Mutating a minibinder against a streptococcal phage protein domain

The surface covered by the starting binder combined a stretch of helices and loops with the target's C-terminal tail, and mixed hydrophobic side chains, charged groups and exposed backbone. The target was a conserved phage C-terminal domain-containing protein from Streptococcus, or possibly one domain of it. Every structure and binding effect described here was computed, not measured.

Target sequence: NTVLELEKVQTNKIDINDTDNNNIKSICQEVITYLNQVTKKNFNKNTASHHKYIKARLKEGYELKDFKHVVNVMAATWMGTDYERYLQPQTLFGNKFDSYLNRSIPKNIRSFASAVDERLGF

Starting binder, 63 residues: MKTAAEVRREMNRRSRNYKRYMRRNGKRLSKKERRYAKRKYLIMMALFFYEIQRLEEEEAAAQ

Folding the sequences together gives this model.
């Protein structure tokens, strides 16, 4: 029974592995695209080194939503500061990923940016 | 409570306002004024994306 199940899974596994690799690549591309969208940067969505960091976190069980959360929180925190230069895949999705995932956006930043400034219109 | 779609529409409206402001005023703004407007815009956009993601996840979980 177990051997027969492995053989069936093995055949489907070849197809599943190709689908998983495409899905993983698609997730990596989506994460980089999202980072560019939020930060207005232009990282190449196909760069292998960027994908390397994202793949490592996916192996650890993190999901697409976790990457988006990290991008949102850290962009809100670092945009417009000296730390803006660290809004890059290596920093965000590297060994401090879990630390960034558990951060909150500071209340003063929320207050500054959420209200419409009547002079600016935004 | 606002929906993700409503928040996205407001985000788009305020984004258009920023672009219009910079188009109409950018040449006369000082370096400090341009930096201030751009900083507010980028942080505002990040906050909108944060809120939209939160709402989208809540709406998906409710389905």
């Amino acid at each position: 029974n177990t051997v027969l199940e492995l053989e069936k899974v093995q055949t489907n596994k070849i197809d599943i592995n190709d689908t998983d690799n495409n899905n993983i690549k698609s997730i990596c591309q989506e994460v980089i695209t999202y980072l560019n969208q939020v930060t207005k940067k232009n990282f190449n969505k196909n760069t292998a080194s960027h994908h390397k960091y994202i793949k490592a976190r996916l192996k650890e069980g993190y999901e697409l939503k976790d990457f988006k959360h990290v991008v949102n929180v850290m962009a809100a925190t670092w945009m417009g500061t000296d730390y803006e230069r660290y809004l890059q895949p290596q920093t965000l999705f590297g060994n401090k990923f879990d630390s960034y995932l558990n951060r909150s956006i500071p209340k003063n930043i929320r207050s500054f940016a959420s209200a419409v400034d009547e002079r600016l219109g935004f | 409570m606002k929906t993700a779609a409503e928040v996205r529409r407001e985000m788009n409206r305020r984004s258009r306002n920023y672009k219009r402001y910079m188009r109409r005023n950018g040449k006369r703004l000082s370096k400090k004024e341009r930096r201030y407007a751009k900083r507010k815009y980028l942080i505002m956009m990040a906050l909108f994306f944060y809120e939209i993601q939160r709402l989208e996840e809540e709406e998906a979980a409710a389905q």

The binder's first helix lay against the tail, around target F122. Its second helix ran from target F112 and L120, past A76, to H69 and N72. The starting design served as the current lead.

Round 1 tested M44Y in the second helix, which ranked lower than the current lead for predicted binding. The methionine had only grazed target A113 and F122. The tyrosine lay against A113 and D117 and hydrogen-bonded to the A113 backbone, while binder R14 lost its bonds to the backbone of target A113, S114 and A115. The larger ring may have disturbed the tail, and it was dropped.

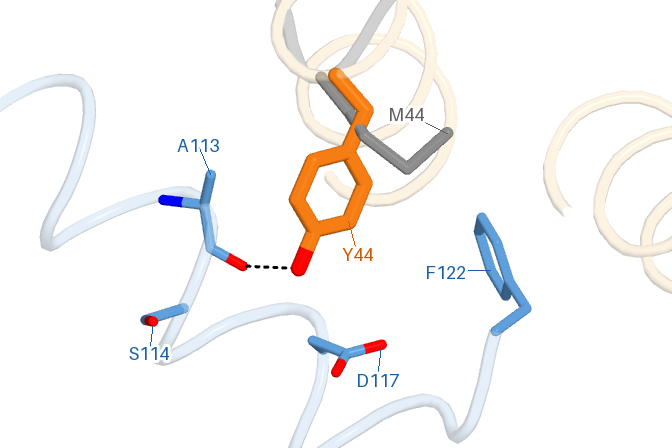
M44Y beside target A113, S114, D117 and F122, with the old side chain gray, the new one orange and target residues blue. Each close-up shows one of several predicted models, with close polar atoms joined by dashes; only those that persist from model to model count as bonds in the text.

Round 2 compared R13V+R14L+Y18W with the current lead, and neither was the better predicted binder. Position 13 made no steady contact either way. L14 gave up the arginine's backbone bonds and its contacts with target V116 and F122, while W18 still touched F122. A new salt bridge from binder E33 to target R119 and a hydrogen bond from binder Y36 to target D117 may have compensated. The lead stayed.

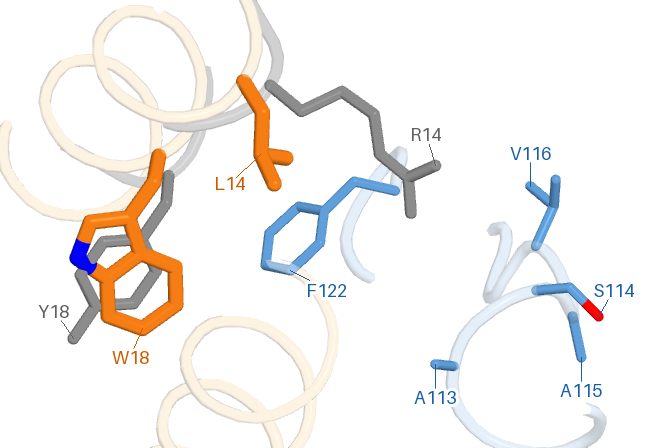
R14L and Y18W with target A113 through V116 and F122.

In round 3, A46L was flagged as a possible no-op for predicted affinity. The alanine had rested against target A75 and A76; the leucine touched N72 and A76, and binder F49 lost contact with target Q37 and V38. The site apparently accepted a larger hydrophobic group without net benefit, so alanine stayed.

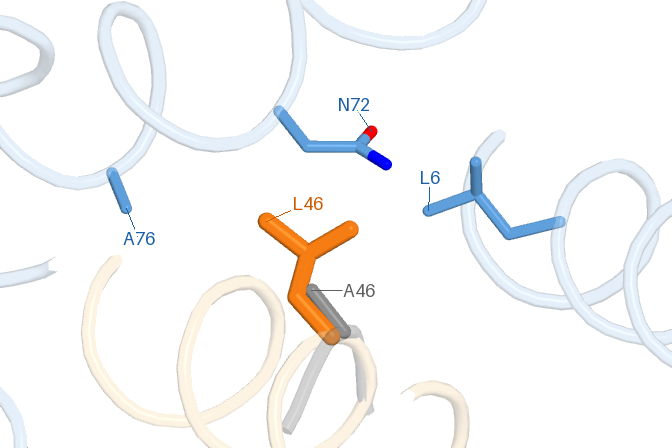
A46L near target N72 and A76, with the old binder laid onto the new pose.

Introduced into the current lead in round 4, Q53R produced a large predicted loss in binding. The glutamine had hydrogen-bonded to target N72 and the backbone of K65 and H69, and lain against K68. The variant could not be placed reliably and was discarded. A long, positive side chain probably suited this lysine-flanked patch poorly.

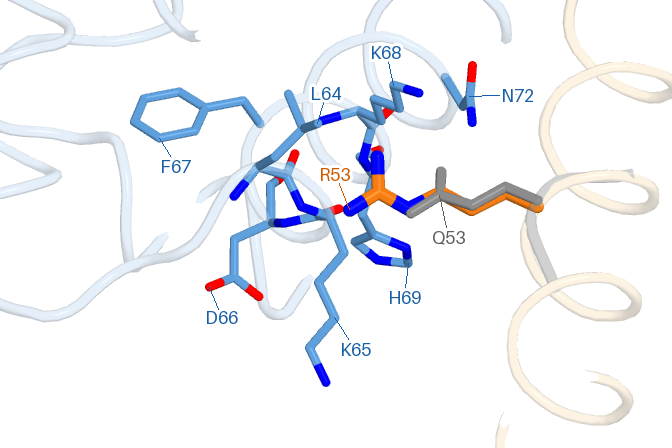
Q53R laid onto the earlier pose, near target K65, K68, H69 and N72.

Benchmarked against the current lead, round 5's L47I ranked about equally for predicted binding. The leucine had touched target I105, R110 and A113, whereas the isoleucine touched I109. Either hydrophobic shape seemed to serve along this loop, and leucine was kept.

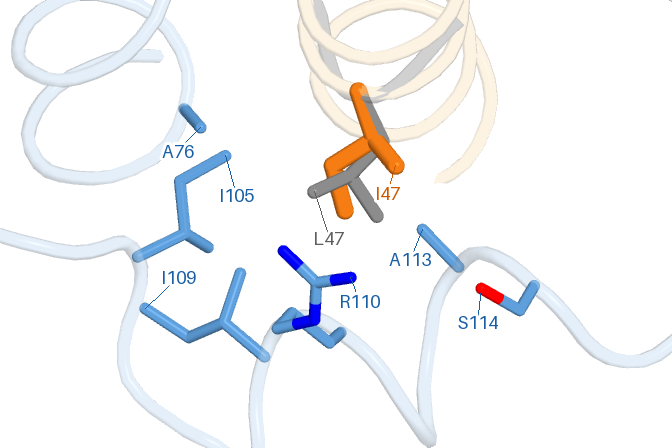
L47I with target I105, I109, R110 and A113.

Round 6 set Y18L+I43E+E57Y against the current lead, and the lead was by far the better predicted binder. Binder Y18 had contacted target F122, I43 had met F112 and A113, and E57 had lain against K65. The variant had no dependable binding arrangement. Putting a charge at the hydrophobic I43 contact was a plausible cause, but the mutations were not separated.

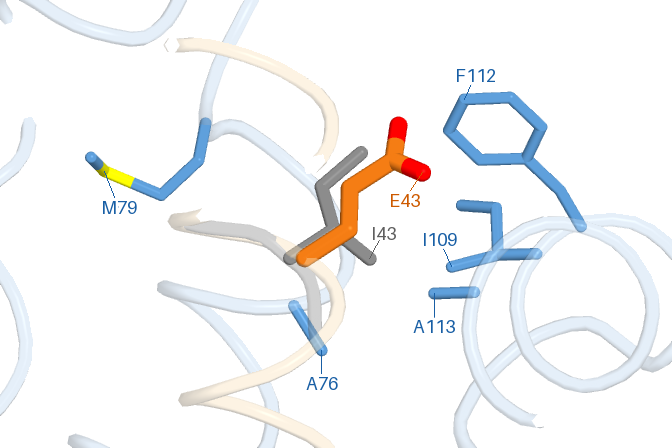
I43E laid onto the earlier pose, near target I109, F112 and A113.

In round 7, Y36N+M44W+F49R drew a flag for a predicted affinity loss. Binder Y36 had touched target F112 and L120, and F49 had touched Q37 and V38; neither replacement held a steady contact. W44 reached target I109 and F122, but the binder shifted, bringing its R39 near the like-charged target K40. Losing two aromatic contacts may have outweighed the tryptophan's additions, and the set was dropped.

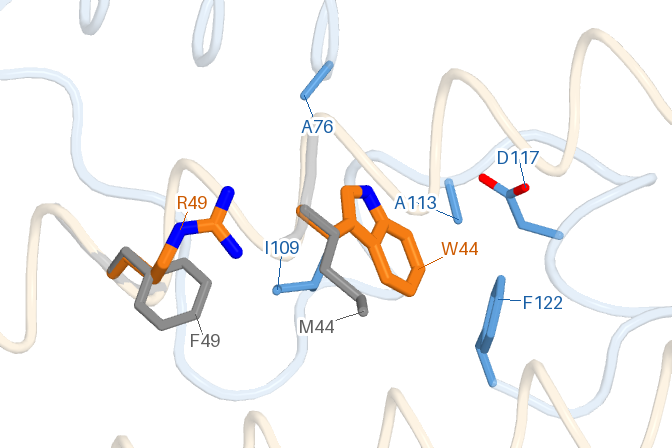
M44W and F49R with target residues including I109 and F122, the old binder laid onto the new pose.

Round 8 introduced A46E, which produced a large predicted loss and was discarded. No reliable complex emerged. Since leucine had been tolerated here, the likely problem was charge more than size: target A75 and A76 offered a carboxylate no side-chain partner.

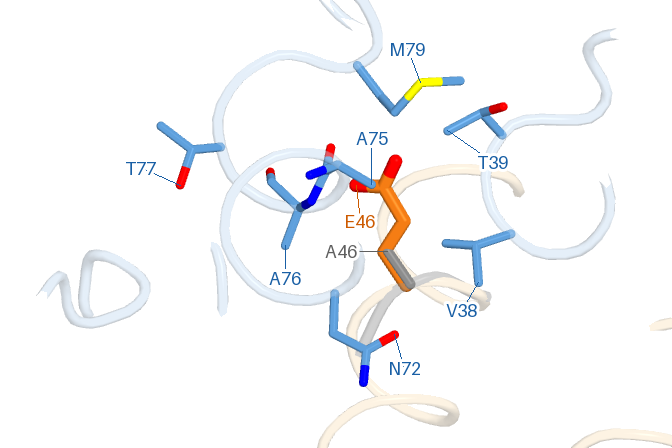
A46E laid onto the earlier pose, near target N72, A75 and A76.

Round 9's K40A ranked about level with the current lead for predicted binding. The binder's lysine had bonded to the backbone of target F112, A113 and A115 and touched F112, D117, L120 and F122. Alanine touched only F112 and V116, but binder R14 traded its earlier backbone bonds for a salt bridge to target D117 and a bond to the F122 backbone. The tail seemed able to bind in more than one way. Lysine was retained.

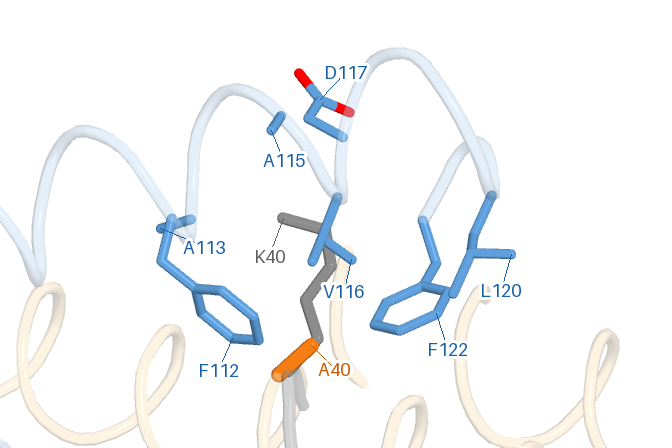
Binder K40A with target F112, V116, D117, L120 and F122.

Between R13L+Y21S+M44E and the current lead in round 10, the lead was the better predicted binder. Position 13 again had no steady contact. Binder Y21 had covered target L120 and F122, whereas serine only brushed F122, and E44 sat near the like-charged target D117. Lost packing, repulsion or both could have been responsible.

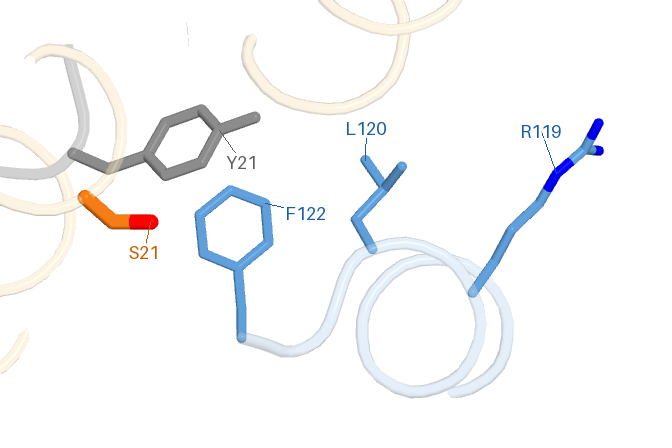
Y21S with target R119, L120 and F122.

Round 11 flagged Y18Q for a predicted affinity loss. Both side chains touched target F122, so the contacts alone did not explain the result. An aromatic ring may have partnered that phenylalanine better than an amide, consistent with the earlier tryptophan. Tyrosine stayed.

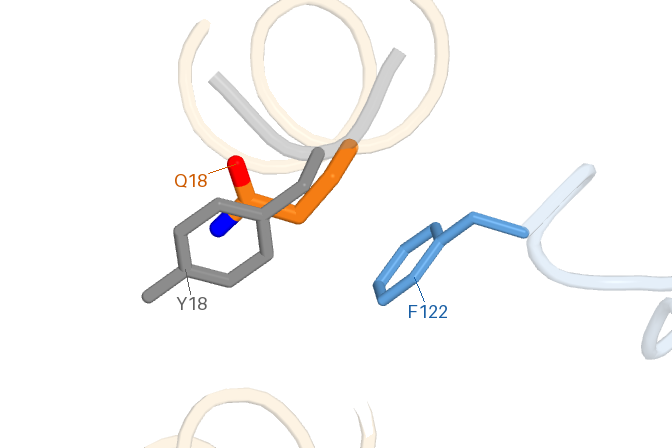
Y18Q beside target F122.

Introduced in round 12, I43Y+Q53V+E57I produced a large predicted loss, and the variant's position was too uncertain to read contacts from. Tyrosine added bulk beside target F112 and A113, valine could not make the glutamine's side-chain hydrogen bonds, and isoleucine removed a negative charge beside target K65. Any might have contributed, and none was kept.

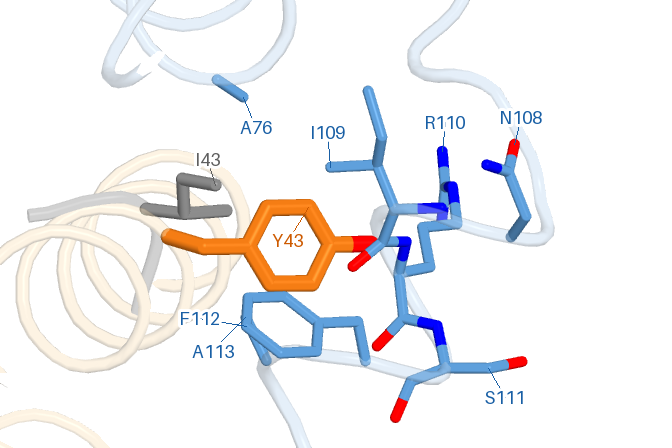
I43Y laid onto the earlier pose, near target I109, F112 and A113.

Benchmarked in round 13, F49I ranked far below the current lead for predicted binding. The phenylalanine had lain against target Q37 and V38, and the variant found no trustworthy placement. Hydrophobicity alone was apparently insufficient; the ring's reach or flat shape may have mattered. Phenylalanine remained.

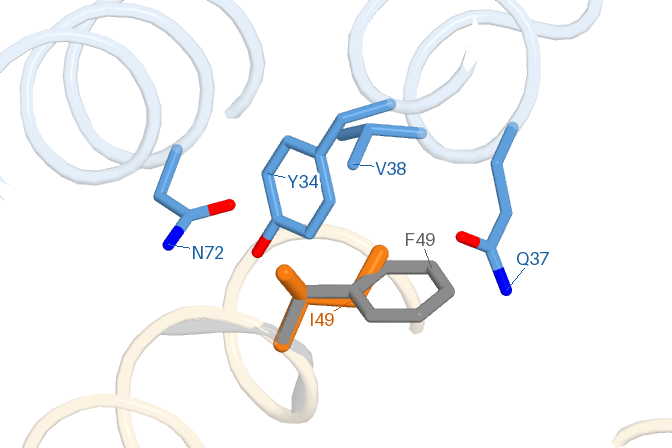
F49I laid onto the earlier pose, near target Y34, Q37, V38 and N72.

Round 14 compared R14I+Y50N+E57Q with the current lead, and the lead was much the better predicted binder. The mutations replaced the arginine bonded to the tail, the ring against target H69, N72, V73 and I105, and the glutamate beside K65. With no reliable complex for the variant, the cause stayed open, though losing R14 had been tolerated in round 2.

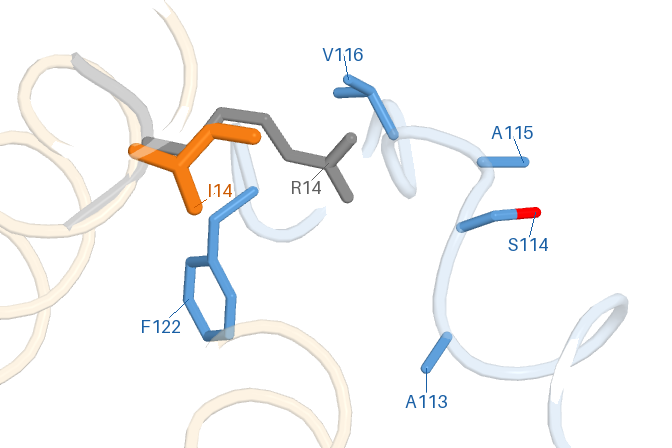
R14I laid onto the earlier pose, near target A113 through V116 and F122.

In round 15, Y21F+Y50E+Q53N was flagged for a predicted affinity gain. F21 kept target L120 but left F122. E50 hydrogen-bonded to target H69 and N72, where tyrosine had only made packing contacts, and still touched I105. N53 exchanged the glutamine's bonds for one to target Y34. The binder shifted, bringing its I43 against target I109 and A46 against I105, while R14 lost its earlier backbone bonds. The new polar pairings may have helped, but no mutation could be credited alone. All three were carried forward in the current lead.

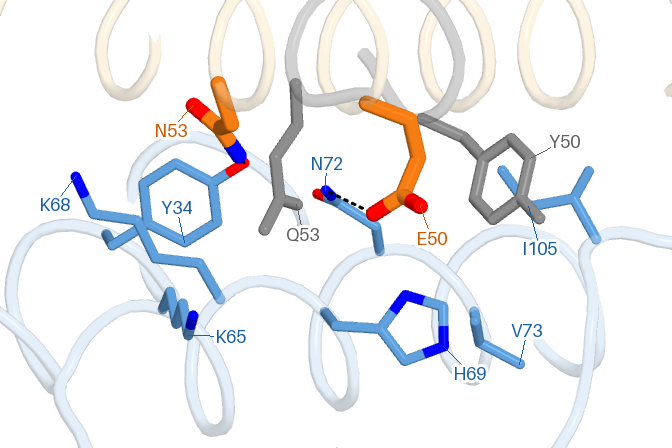
Y50E and Q53N with target Y34, H69, N72 and I105.

Introduced into that lead in round 16, L42Y produced a large predicted gain in binding. Leucine and tyrosine both touched target M79, so the contact changes lay elsewhere. Binder R35 gained a contact with target T81 and a salt bridge to D82, and binder K38 met target G80. Binder R39 lost a bond to the target's A76 backbone, and E50 lost its packing against H69. The ring may have seated the helix better along the M79 loop, and it was kept.

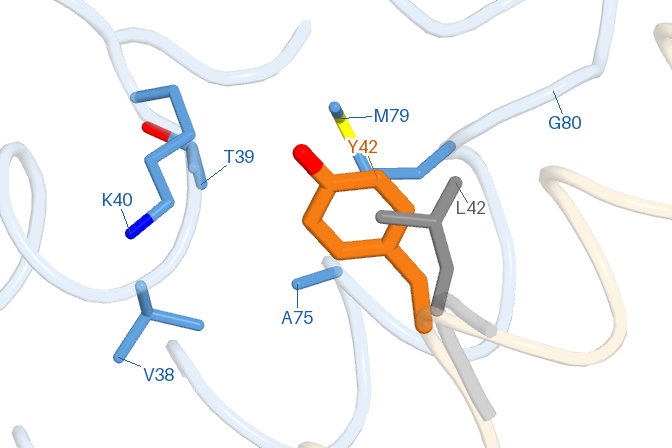
L42Y with target V38, T39, K40, A75, M79 and G80.

The best design overall carried Y21F+L42Y+Y50E+Q53N. It ranked far above the start for predicted binding, with a confidently modelled interface.

Final binder: MKTAAEVRREMNRRSRNYKRFMRRNGKRLSKKERRYAKRKYYIMMALFFEEINRLEEEEAAAQ

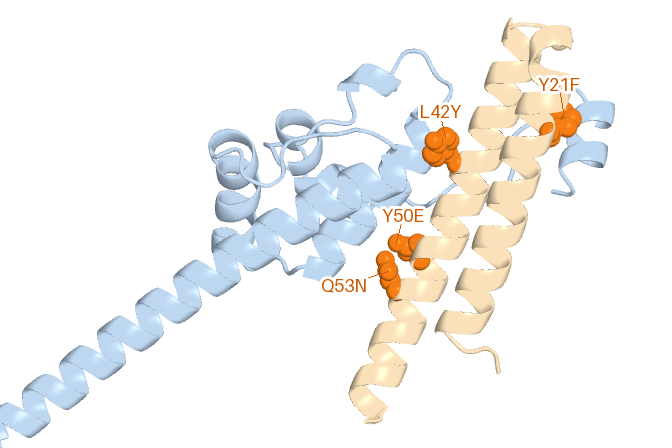
The final complex, with the target pale blue, the binder pale orange and side chains that differ from the start as orange spheres.

Taken together, the predictions favored a second helix with a hydrophobic core and polar flanks. That meant tyrosine at binder 42 against target M79, phenylalanine at 49 against V38, and aliphatic residues at 43, 46 and 47 along A76, I105 and I109. Hydrogen-bonding partners at 50 and 53, adopted together with F21, met target H69, N72 and Y34, while binder R35 and K38 paired with target D82 and E84. The tail was covered by aromatic rings at binder 18, 21 and 36, and its particular backbone bonds appeared replaceable. The predictions argued against glutamate at 46, arginine at 53, isoleucine at 49, glutamine at 18 and tyrosine at 44. Evidence against other changes at 44, or any at 43 and 57, came only from combined mutations and was less certain.